Designing an antibody against a Bradyrhizobium DUF2513 protein

The target is a DUF2513 domain-containing protein from Bradyrhizobium.

Target sequence: MKETHLDERPSPKATRANQEFFDILAGDIFARLYHAFPAPTDLIPDGIIPALGGQEEIDDNPERMQALYGHTVQWLSDEGYLRFGQAAHQDEDDSVAFFDVVLTSKGLEALRKTPGSLTGPGETLGEKIEETAKDISSDAAKDLMKQLIPLALGWIKGMSGL

Starting antibody Fv, numbered sequentially along each chain: VH: EVQLVESGGGVVQPGGSLRLSCAASGFTFSSYNMHWVRQAPGKGLEWVSVILNVLKITYYADSVKGRFSISRDDSKNSLYLQMNSLRTEDTALYYCAKNYNSNARDRFFFSYGMEVWGQGTTVTVSS VL: QSVLTQPPSASGTPGQRVTISCSGSSSNIGYDYVNWYQQLPGTAPKLLIYSNNRRPSGVPDRFSGSKSGTSASLAISGLQSEDEADYYCAARNWDNTLVFGGGTKLTVL

Predicted complex (target, then binder):
């Protein structure tokens, strides 16, 4: 059985790796949950997709971006940072919407850290992440989020000195 | 032949209520997010509300939140707007609009591009 | 007053190129796609541009859209008398509500 068909679309630029989007997606998710805490909120896949990157990459594979959003929410839930009441799948893909989402105690604790090197005096990671997410279309905000999220998740220790 | 036909407009005193309807035809109504948009006489467009096909999630403009309620009946291909505690500033032509969007393969379930609009129904709130 | 700022009017002569600006913030235009609507006198709005720069079927290619940072622009090349209309930009806010610009009345001289 064969159909000789070009299964992958030619692209002038290489498709960016999944991990390039994780910090941006997790940042927006944490920003929304921190903003609403303790009130539950809904997480809808289309909310972050335009801010992820260039229009061309989103247009070439929008299903991938929707799936990455859903995988990120699910992964953060499995790692104990958030919980949700229910998820709803859209018909033909892995994309999901998540309802009654709220930070767990682990998630809130992570976002209440006050590492002075990346935040102002007394400013929590959650506050900085929320500020950064609301400007996420800029390259500077994306770069900052890529520093903030590993710190919140405990993948790096708070930066010592400057 | 996608069509949207609004009805239910009229004249009402401040504090009154009206229920607007929008009859849809020519497309799979249950697959699309639906909007209400209004336009006061001589003024610009003002978005009022959306109801999503996914679990009928709703969002409202701050100017109507708590007073207006959007709903849909997919079995009747109908969109509704219940308007309570009406004010003179709610006087406008009310359009229903179908979101530009389709299934997952069209990329943006929630992009808010309103591709088809009705002709509108007039609401006048005056004493 | 409007969250998205458009010039209240624009004008051109037939055959010219006219641009209409739309200025917002990171939480709307900088966050989500921009759509444009044309409203001819006495009619319902018509979707002219979606997803920043895409045209629905039936919209001529002399209409184009672009977005840079927190600003968007609609360009009309080869201006025609029937382009005389009101033009609105729109974007979704971070809280999933939608906002329109104040509108631009285009006059063809």
């Amino acid at each position: 059985m064969k159909e000789t068909h070009l299964d992958e679309r030619p692209s002038p630029k290489a498709t960016r790796a999944n991990q390039e989007f994780f910090d941006i997606l997790a940042g927006d998710i944490f920003a929304r949950l921190y903003h609403a805490f303790p009130a539950p909120t809904d997480l809808i896949p289309d909310g972050i997709i335009p801010a992820l990157g260039g229009q061309e990459e989103i247009d070439d594979n929008p299903e991938r971006m929707q799936a990455l959003y859903g995988h990120t929410v699910q992964w953060l839930s499995d790692e104990g940072y958030l919980r949700f009441g229910q998820a709803a799948h859209q018909d033909e893909d892995d994309s999901v919407a998540f309802f009654d989402v709220v930070l767990t105690s682990k998630g809130l604790e992570a976002l209440r850290k006050t590492p002075g090197s990346l935040t102002g005096p007394g400013e929590t990671l959650g506050e900085k992440i929320e500020e950064t997410a609301k400007d996420i279309s800029s390259d500077a905000a994306k770069d900052l989020m890529k520093q903030l999220i590993p710190l919140a998740l405990g993948w790096i220790k708070g930066m010592s000195g400057l | 032949e996608v069509q949207l036909v609004e009805s239910g407009g009229g004249v009402v005193q401040p504090g009154g209520s009206l229920r607007l309807s929008c009859a849809a035809s020519g497309f799979t109504f249950s697959s699309y997010n639906m909007h209400w948009v209004r336009q006061a006489p001589g003024k610009g467009l003002e978005w009022v509300s959306v109801i999503l096909n996914v679990l009928k999630i709703t969002y409202y403009a701050d100017s109507v939140k708590g007073r207006f309620s959007i709903s849909r009946d997919d079995s009747k291909n109908s969109l509704y707007l219940q308007m309570n505690s009406l004010r003179t500033e709610d006087t406008a032509l009310y359009y229903c609009a179908k979101n530009y969007n389709s299934n997952a393969r069209d990329r943006f379930f929630f992009s808010y591009g309103m591709e088809v609009w009705g002709q509108g129904t007039t609401v006048t709130v005056s004493s | 007053q409007s969250v998205l700022t458009q010039p209240p009017s624009a004008s051109g002569t037939p055959g010219q190129r006219v641009t209409i600006s739309c200025s917002g913030s990171s939480s709307n235009i900088g966050y989500d796609y921009v759509n444009w609507y044309q409203q001819l006198p006495g009619t319902a709005p018509k979707l002219l541009i979606y997803s920043n720069n895409r045209r629905p079927s039936g919209v001529p290619d002399r209409f184009s859209g672009s977005k840079s940072g927190t600003s968007a622009s609609l360009a009309i090349s080869g201006l025609q008398s029937e382009d005389e209309a009101d033009y609105y930009c729109a974007a979704r806010n971070w809280d999933n509500t939608l906002v329109f610009g104040g509108g631009t009345k285009l006059t063809v001289l």

All structures and effects on binding described here are computed, not measured.

The first step changes heavy Ile57 to Phe, light Asp32 to Phe and light Trp94 to Asp. Ile57 rests on target Phe99, Asp32 grazes target Pro50, and Trp94 lies against target Ala31, Arg32 and Lys134. Predicted affinity stays about level, and the changes are dropped. In a shifted pose, Phe57 keeps the same partner, Phe32 meets target Gly47 and Ile48, and Asp94 forms a salt bridge with target Arg32. Gains and losses may cancel.

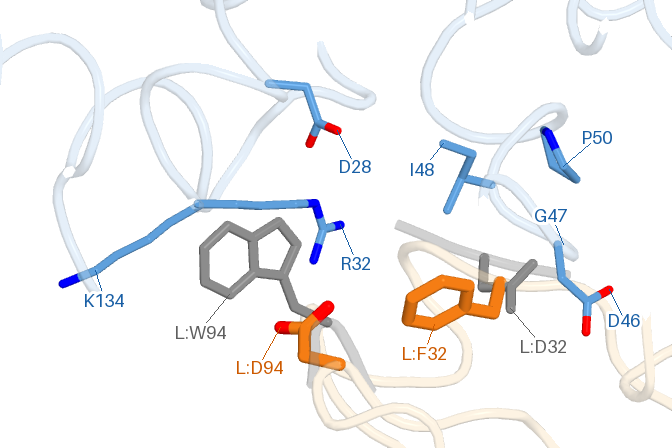
Light Trp94 to Asp and Asp32 to Phe near target Arg32 and Gly47, with old side chains gray, new ones orange and target residues blue. Only one of the repeated predictions is pictured each time, with dashes for its possible hydrogen bonds; the discussion ignores those that don't recur across predictions.

Step two changes light Arg54 to Pro in CDR-L2, where the arginine forms a salt bridge with target Asp59. The prediction hardly moves, and the starting design stays. Proline makes no lasting target contact, which suggests the bridge contributes little.

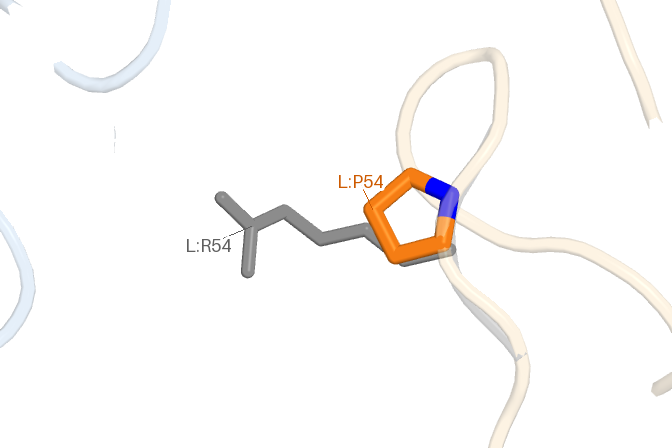
Light Arg54 to Pro, with the old binder laid onto the new pose and no target residue near enough to draw.

Step three changes heavy Phe110 to Leu, light Tyr31 to His and light Tyr33 to Arg. Phe110, in CDR-H3, sits against target Ile44 and Asp46. In CDR-L1, Tyr31 hydrogen-bonds to target Arg32 and Gly47, and Tyr33 contacts target Pro50 and Gln55. Predicted affinity falls sharply. No reliable pose emerges, so the loss of aromatic packing is only a possible cause.

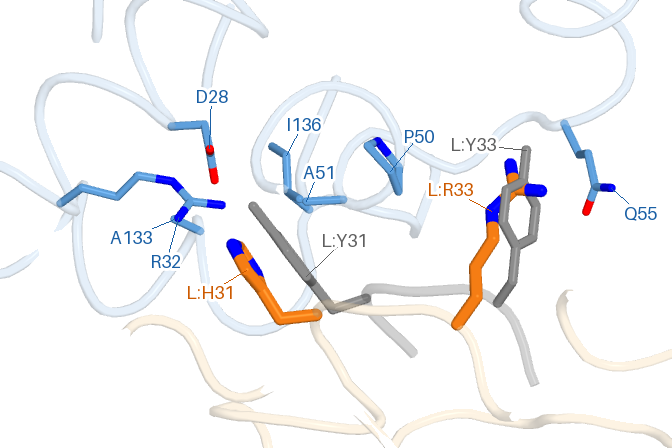
Light Tyr31 to His and Tyr33 to Arg near target Arg32, Pro50 and Gln55.

Step four changes heavy Arg105 to Gln, light Tyr33 to Asp and light Arg54 to Ser. The arginines pair with target Glu63 and Asp59 respectively, and the tyrosine hydrogen-bonds to target Gln55. The variant comes out behind in the prediction. Its placement is uncertain, but making the binder more negative beside acidic target residues could be unfavorable.

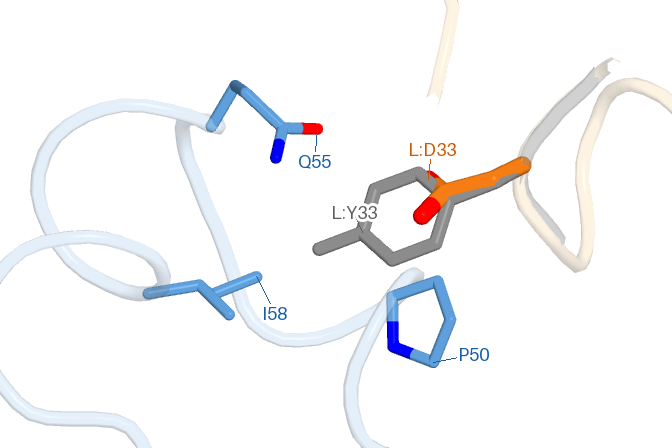
Light Tyr33 to Asp, laid onto the earlier design's pose, near target Pro50, Gln55 and Ile58.

Step five changes light Asn96 to Tyr in CDR-L3, where the asparagine has no stable partner on the target. Predicted affinity rises, making this the best design so far. The ring settles against target Arg32 and Gly47, and hydrogen bonds to target Ala51 and Gln55 appear elsewhere, although heavy Phe110 loses its bond to target Asp46. The larger side chain probably reaches surface that asparagine leaves uncovered.

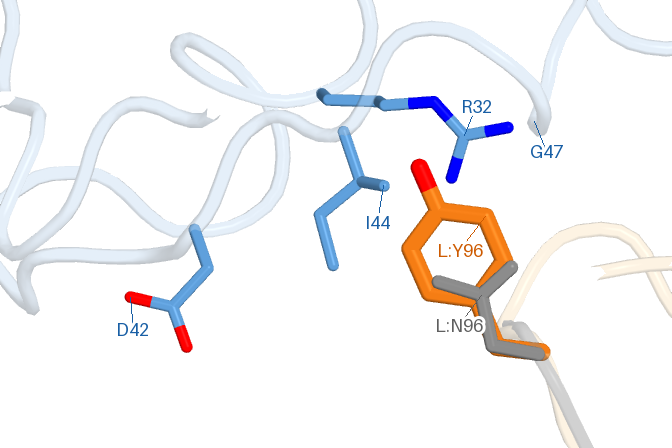
Light Asn96 to Tyr near target Arg32, Asp42, Ile44 and Gly47.

Step six changes heavy Arg105 to His, light Ser26 to Gln and light Arg92 to Met. Arg105 now only brushes target Glu63, while Ser26 hydrogen-bonds to the target backbone at Lys134, and Arg92 at Asp46 and Gly47. The set is predicted to diminish binding greatly. There is no dependable pose to interpret, though methionine cannot supply arginine's hydrogen bonds.

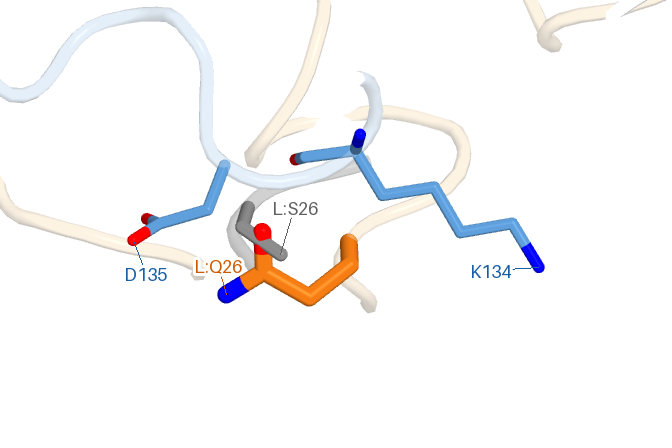
Light Ser26 to Gln beside target Lys134 and Asp135.

Step seven changes heavy Tyr59 to Glu in CDR-H2, where the ring just reaches target Ile44. Predicted affinity falls steeply. Glutamate finds no steady partner, and heavy Phe109 loses contact with target Gln90. A charge may be poorly suited beside hydrophobic Ile44.

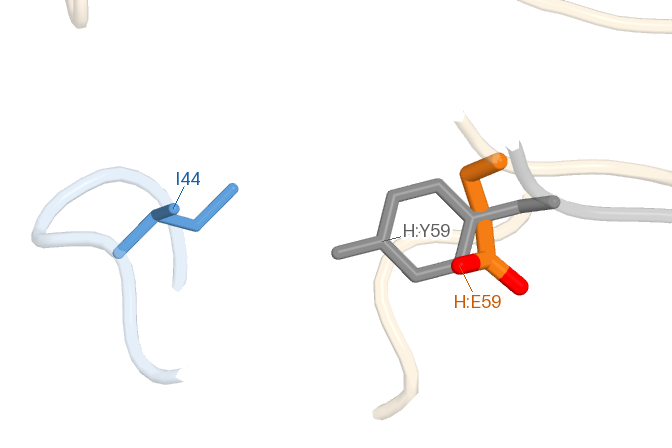
Heavy Tyr59 to Glu beside target Ile44.

Step eight changes heavy Leu52 to Met, at another CDR-H2 position that skims target Ile44. The two designs are about even in the prediction, so leucine stays. The pose shifts and heavy Phe110 regains its bond to target Asp46, but methionine itself holds no contact, suggesting a peripheral position.

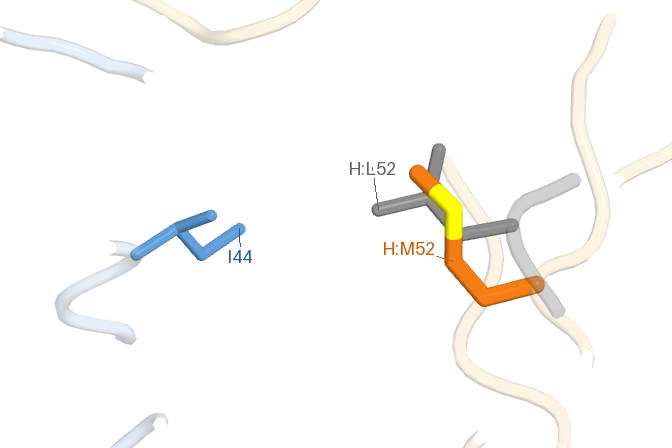
Heavy Leu52 to Met beside target Ile44.

Step nine changes heavy Asp106 to Lys, light Tyr31 to Glu and light Tyr96 to Ile. Asp106 has no regular target contact, Tyr31 hydrogen-bonds to target residues including Asp28 and Arg32, and Tyr96 covers target Arg32 and Gly47. This variant comes out far behind in the prediction. The pose moves, Lys106 stays unengaged, and Ile96 only grazes target Asp42 and Ile44. Glu31 pairs with target Arg32 but sits near target Asp28, so repulsion and lost packing may both contribute.

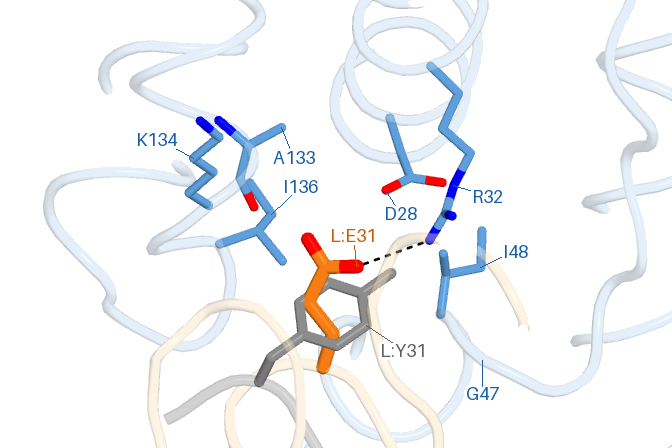
Light Tyr31 to Glu near target Asp28, Arg32 and Ile136.

Step ten changes light Tyr31 to Arg. Besides making those hydrogen bonds, the tyrosine lies against target Gly47, Ile48, Ala51 and Ile136. The change is predicted to boost binding and is carried forward with light Tyr96. Arg31 forms a salt bridge with target Asp28, apparently outweighing its nearness to the positive target Arg32. New hydrogen bonds from heavy Tyr59 to target Asp42 and from heavy Phe110 to target Asp46 may also help.

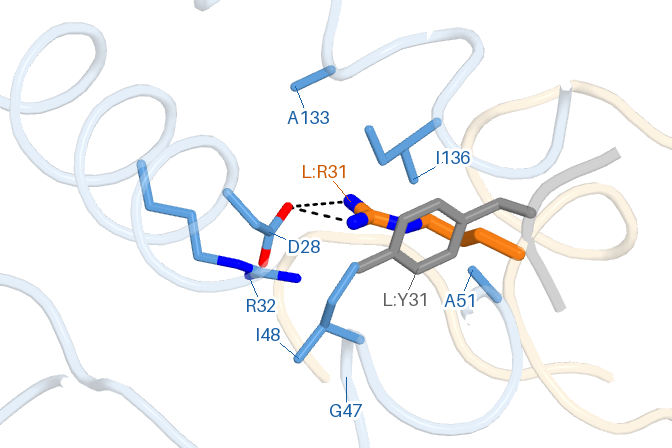
Light Tyr31 to Arg near target Asp28, Arg32 and Gly47.

Step eleven changes light Arg31 to Ile, replacing the charge that sits by target Asp28 and Arg32. Predicted affinity falls, so arginine stays. Isoleucine leans on target Ala51, a nonpolar contact that seems unable to make up for the salt bridge.

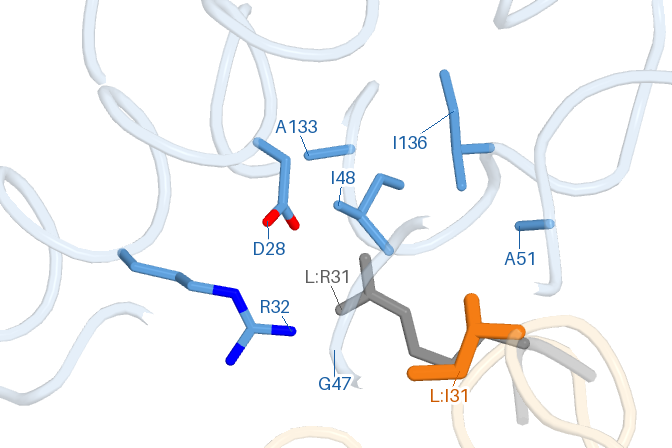
Light Arg31 to Ile near target Asp28, Arg32 and Ala51.

Step twelve changes light Ser26 to Val in CDR-L1, where serine hydrogen-bonds to the backbone of target Lys134. Predicted binding is essentially unchanged, and serine is retained. Valine rests against target Lys134 and Asp135, perhaps an even trade of a hydrogen bond for packing.

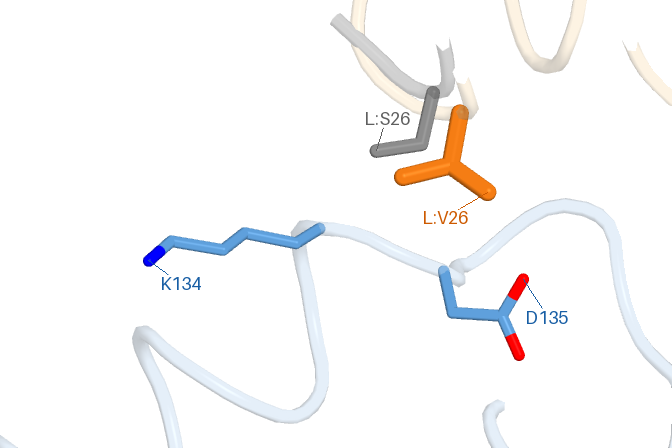
Light Ser26 to Val beside target Lys134 and Asp135.

Step thirteen changes heavy Phe108 to Ile, heavy Phe110 to Trp and light Asp32 to Ser. Phe108 skims target Asp46 and Gln66, Phe110 covers target Ile44, Pro45 and Ala97, and Asp32 brushes target Asp46 and Pro50. The combination comes out ahead in the prediction and becomes the best design so far. Trp110 keeps the old contacts and extends its packing to target Asp46, Ala88 and Val96, while Ile108 and Ser32 remain marginal. The broader ring may help, as may removing a negative charge near Asp46, but neither is tested alone.

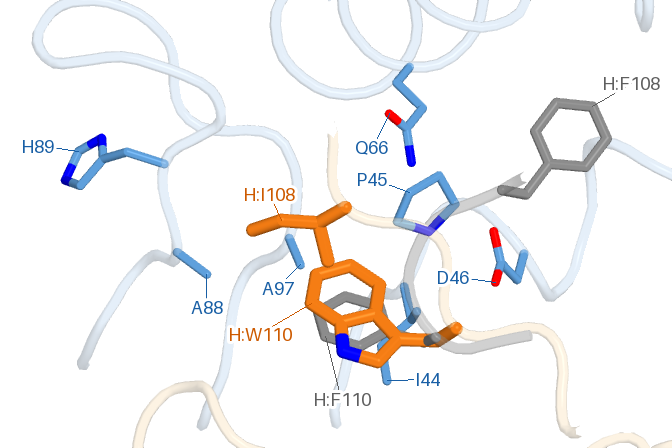
Heavy Phe110 to Trp and Phe108 to Ile near target Ile44, Asp46, Gln66 and Ala88.

Step fourteen changes heavy Ile57 to Phe, heavy Arg107 to Lys and light Tyr96 to Phe. Ile57 touches target Phe99, Arg107 pairs with target Glu63, and Tyr96 now hydrogen-bonds to target Arg32 and the target backbone at Asp42 and Ile44. Predicted affinity falls a long way. Phe57 keeps its partner, Lys107 switches to target Asp93, and Phe96 lies on target Ile44 and Gly47 without those hydrogen bonds. The missing hydroxyl and the relocated salt bridge are both plausible causes.

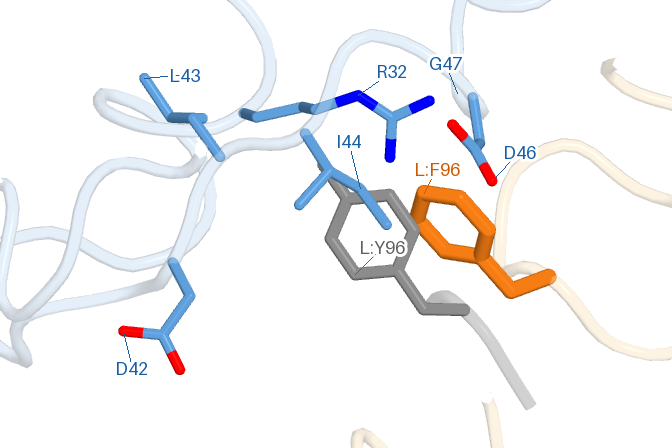
Light Tyr96 to Phe near target Arg32, Asp42 and Ile44.

Step fifteen changes heavy Ser111 to Thr, light Ser32 to Gln and light Tyr33 to Val. The Ser111 backbone bonds to target Asp46, Ser32 grazes target Pro50, and Tyr33 covers Pro50 while hydrogen-bonding to target Gln55 and Asp59. Together they are predicted to diminish binding severely. Thr111 keeps its bond and Gln32 adds one to the Asp46 backbone, but Val33 hardly reaches Pro50. Losing the tyrosine's contacts is a likely, though unisolated, cause.

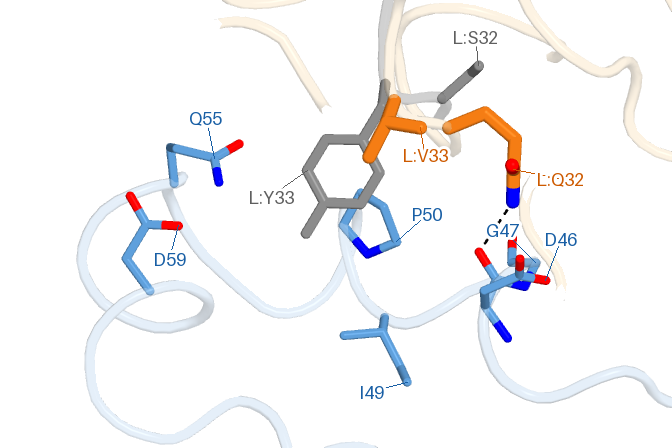
Light Tyr33 to Val and Ser32 to Gln near target Asp46, Pro50, Gln55 and Asp59.

Step sixteen changes heavy Phe109 to Asp in CDR-H3, where the ring lies against target Gln66. In the prediction, the variant ends up far behind. The pose shifts, and aspartate makes only glancing contact with target Asp46. It probably gives up useful packing while bringing like charges together.

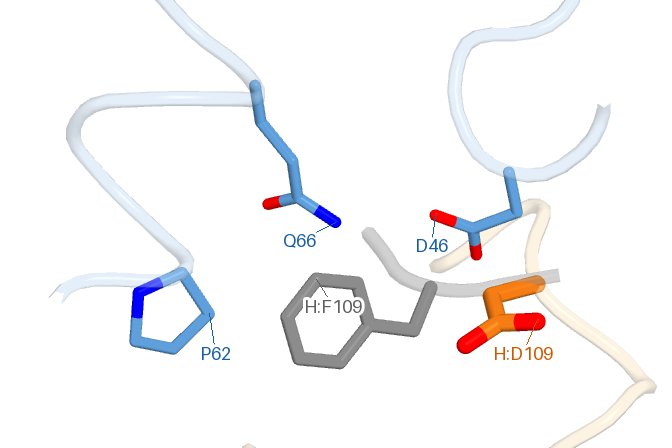
Heavy Phe109 to Asp near target Asp46, Pro62 and Gln66.

Step seventeen changes light Ser32 to Ile in CDR-L1, where serine just brushes target Pro50. Predicted affinity falls heavily, and serine stays. Isoleucine gains packing against target Gly47, so the contacts do not explain the result. Size alone is a doubtful reason, since the variant with Phe here holds level in step one.

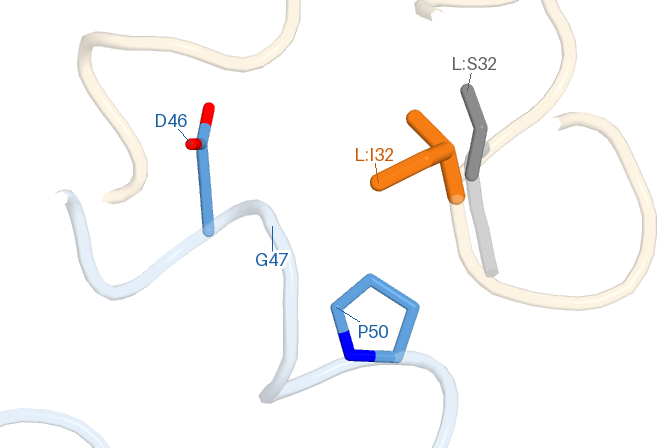
Light Ser32 to Ile near target Asp46, Gly47 and Pro50.

The best design overall comes from step thirteen and carries heavy Ile108 and Trp110 with light Arg31, Ser32 and Tyr96. It comes out far ahead of the start in the prediction, with a confidently modelled interface.

Final sequence: VH: EVQLVESGGGVVQPGGSLRLSCAASGFTFSSYNMHWVRQAPGKGLEWVSVILNVLKITYYADSVKGRFSISRDDSKNSLYLQMNSLRTEDTALYYCAKNYNSNARDRIFWSYGMEVWGQGTTVTVSS VL: QSVLTQPPSASGTPGQRVTISCSGSSSNIGRSYVNWYQQLPGTAPKLLIYSNNRRPSGVPDRFSGSKSGTSASLAISGLQSEDEADYYCAARNWDYTLVFGGGTKLTVL

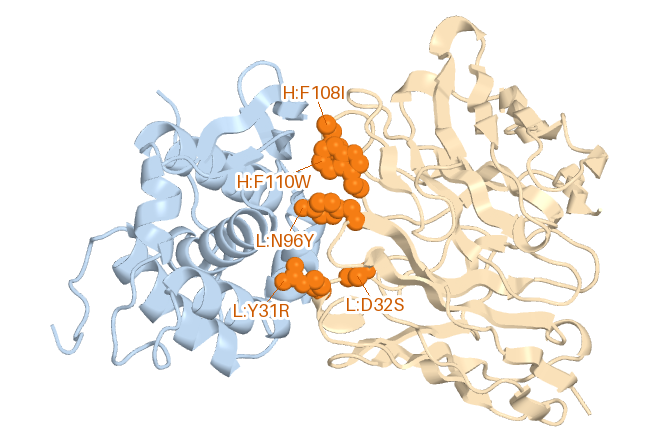
The final complex, with the target pale blue, the binder pale orange and side chains that differ from the start as orange spheres.

The predictions favor a binder that surrounds target Asp42 to Gly47 with aromatic rings and hydrogen bonds. Heavy Trp110 supplies broad packing, while tyrosines at light 96 and heavy 59 combine packing with polar contacts. Target Asp46 is held by light Arg92 and the backbones of heavy Trp110 and Ser111. Around this core, the predictions favor arginine at light 31 facing target Asp28, phenylalanine at heavy 109 against target Gln66, and serine over isoleucine at light 32. Grouped changes give weaker support for keeping light Tyr33 by target Gln55 and Asp59, and heavy Arg107 by target Glu63. The changes to avoid, by these predictions, are acidic side chains at heavy 59 and 109, isoleucine at light 31 or 32, and probably the replacement of the tyrosines at light 33 and 96.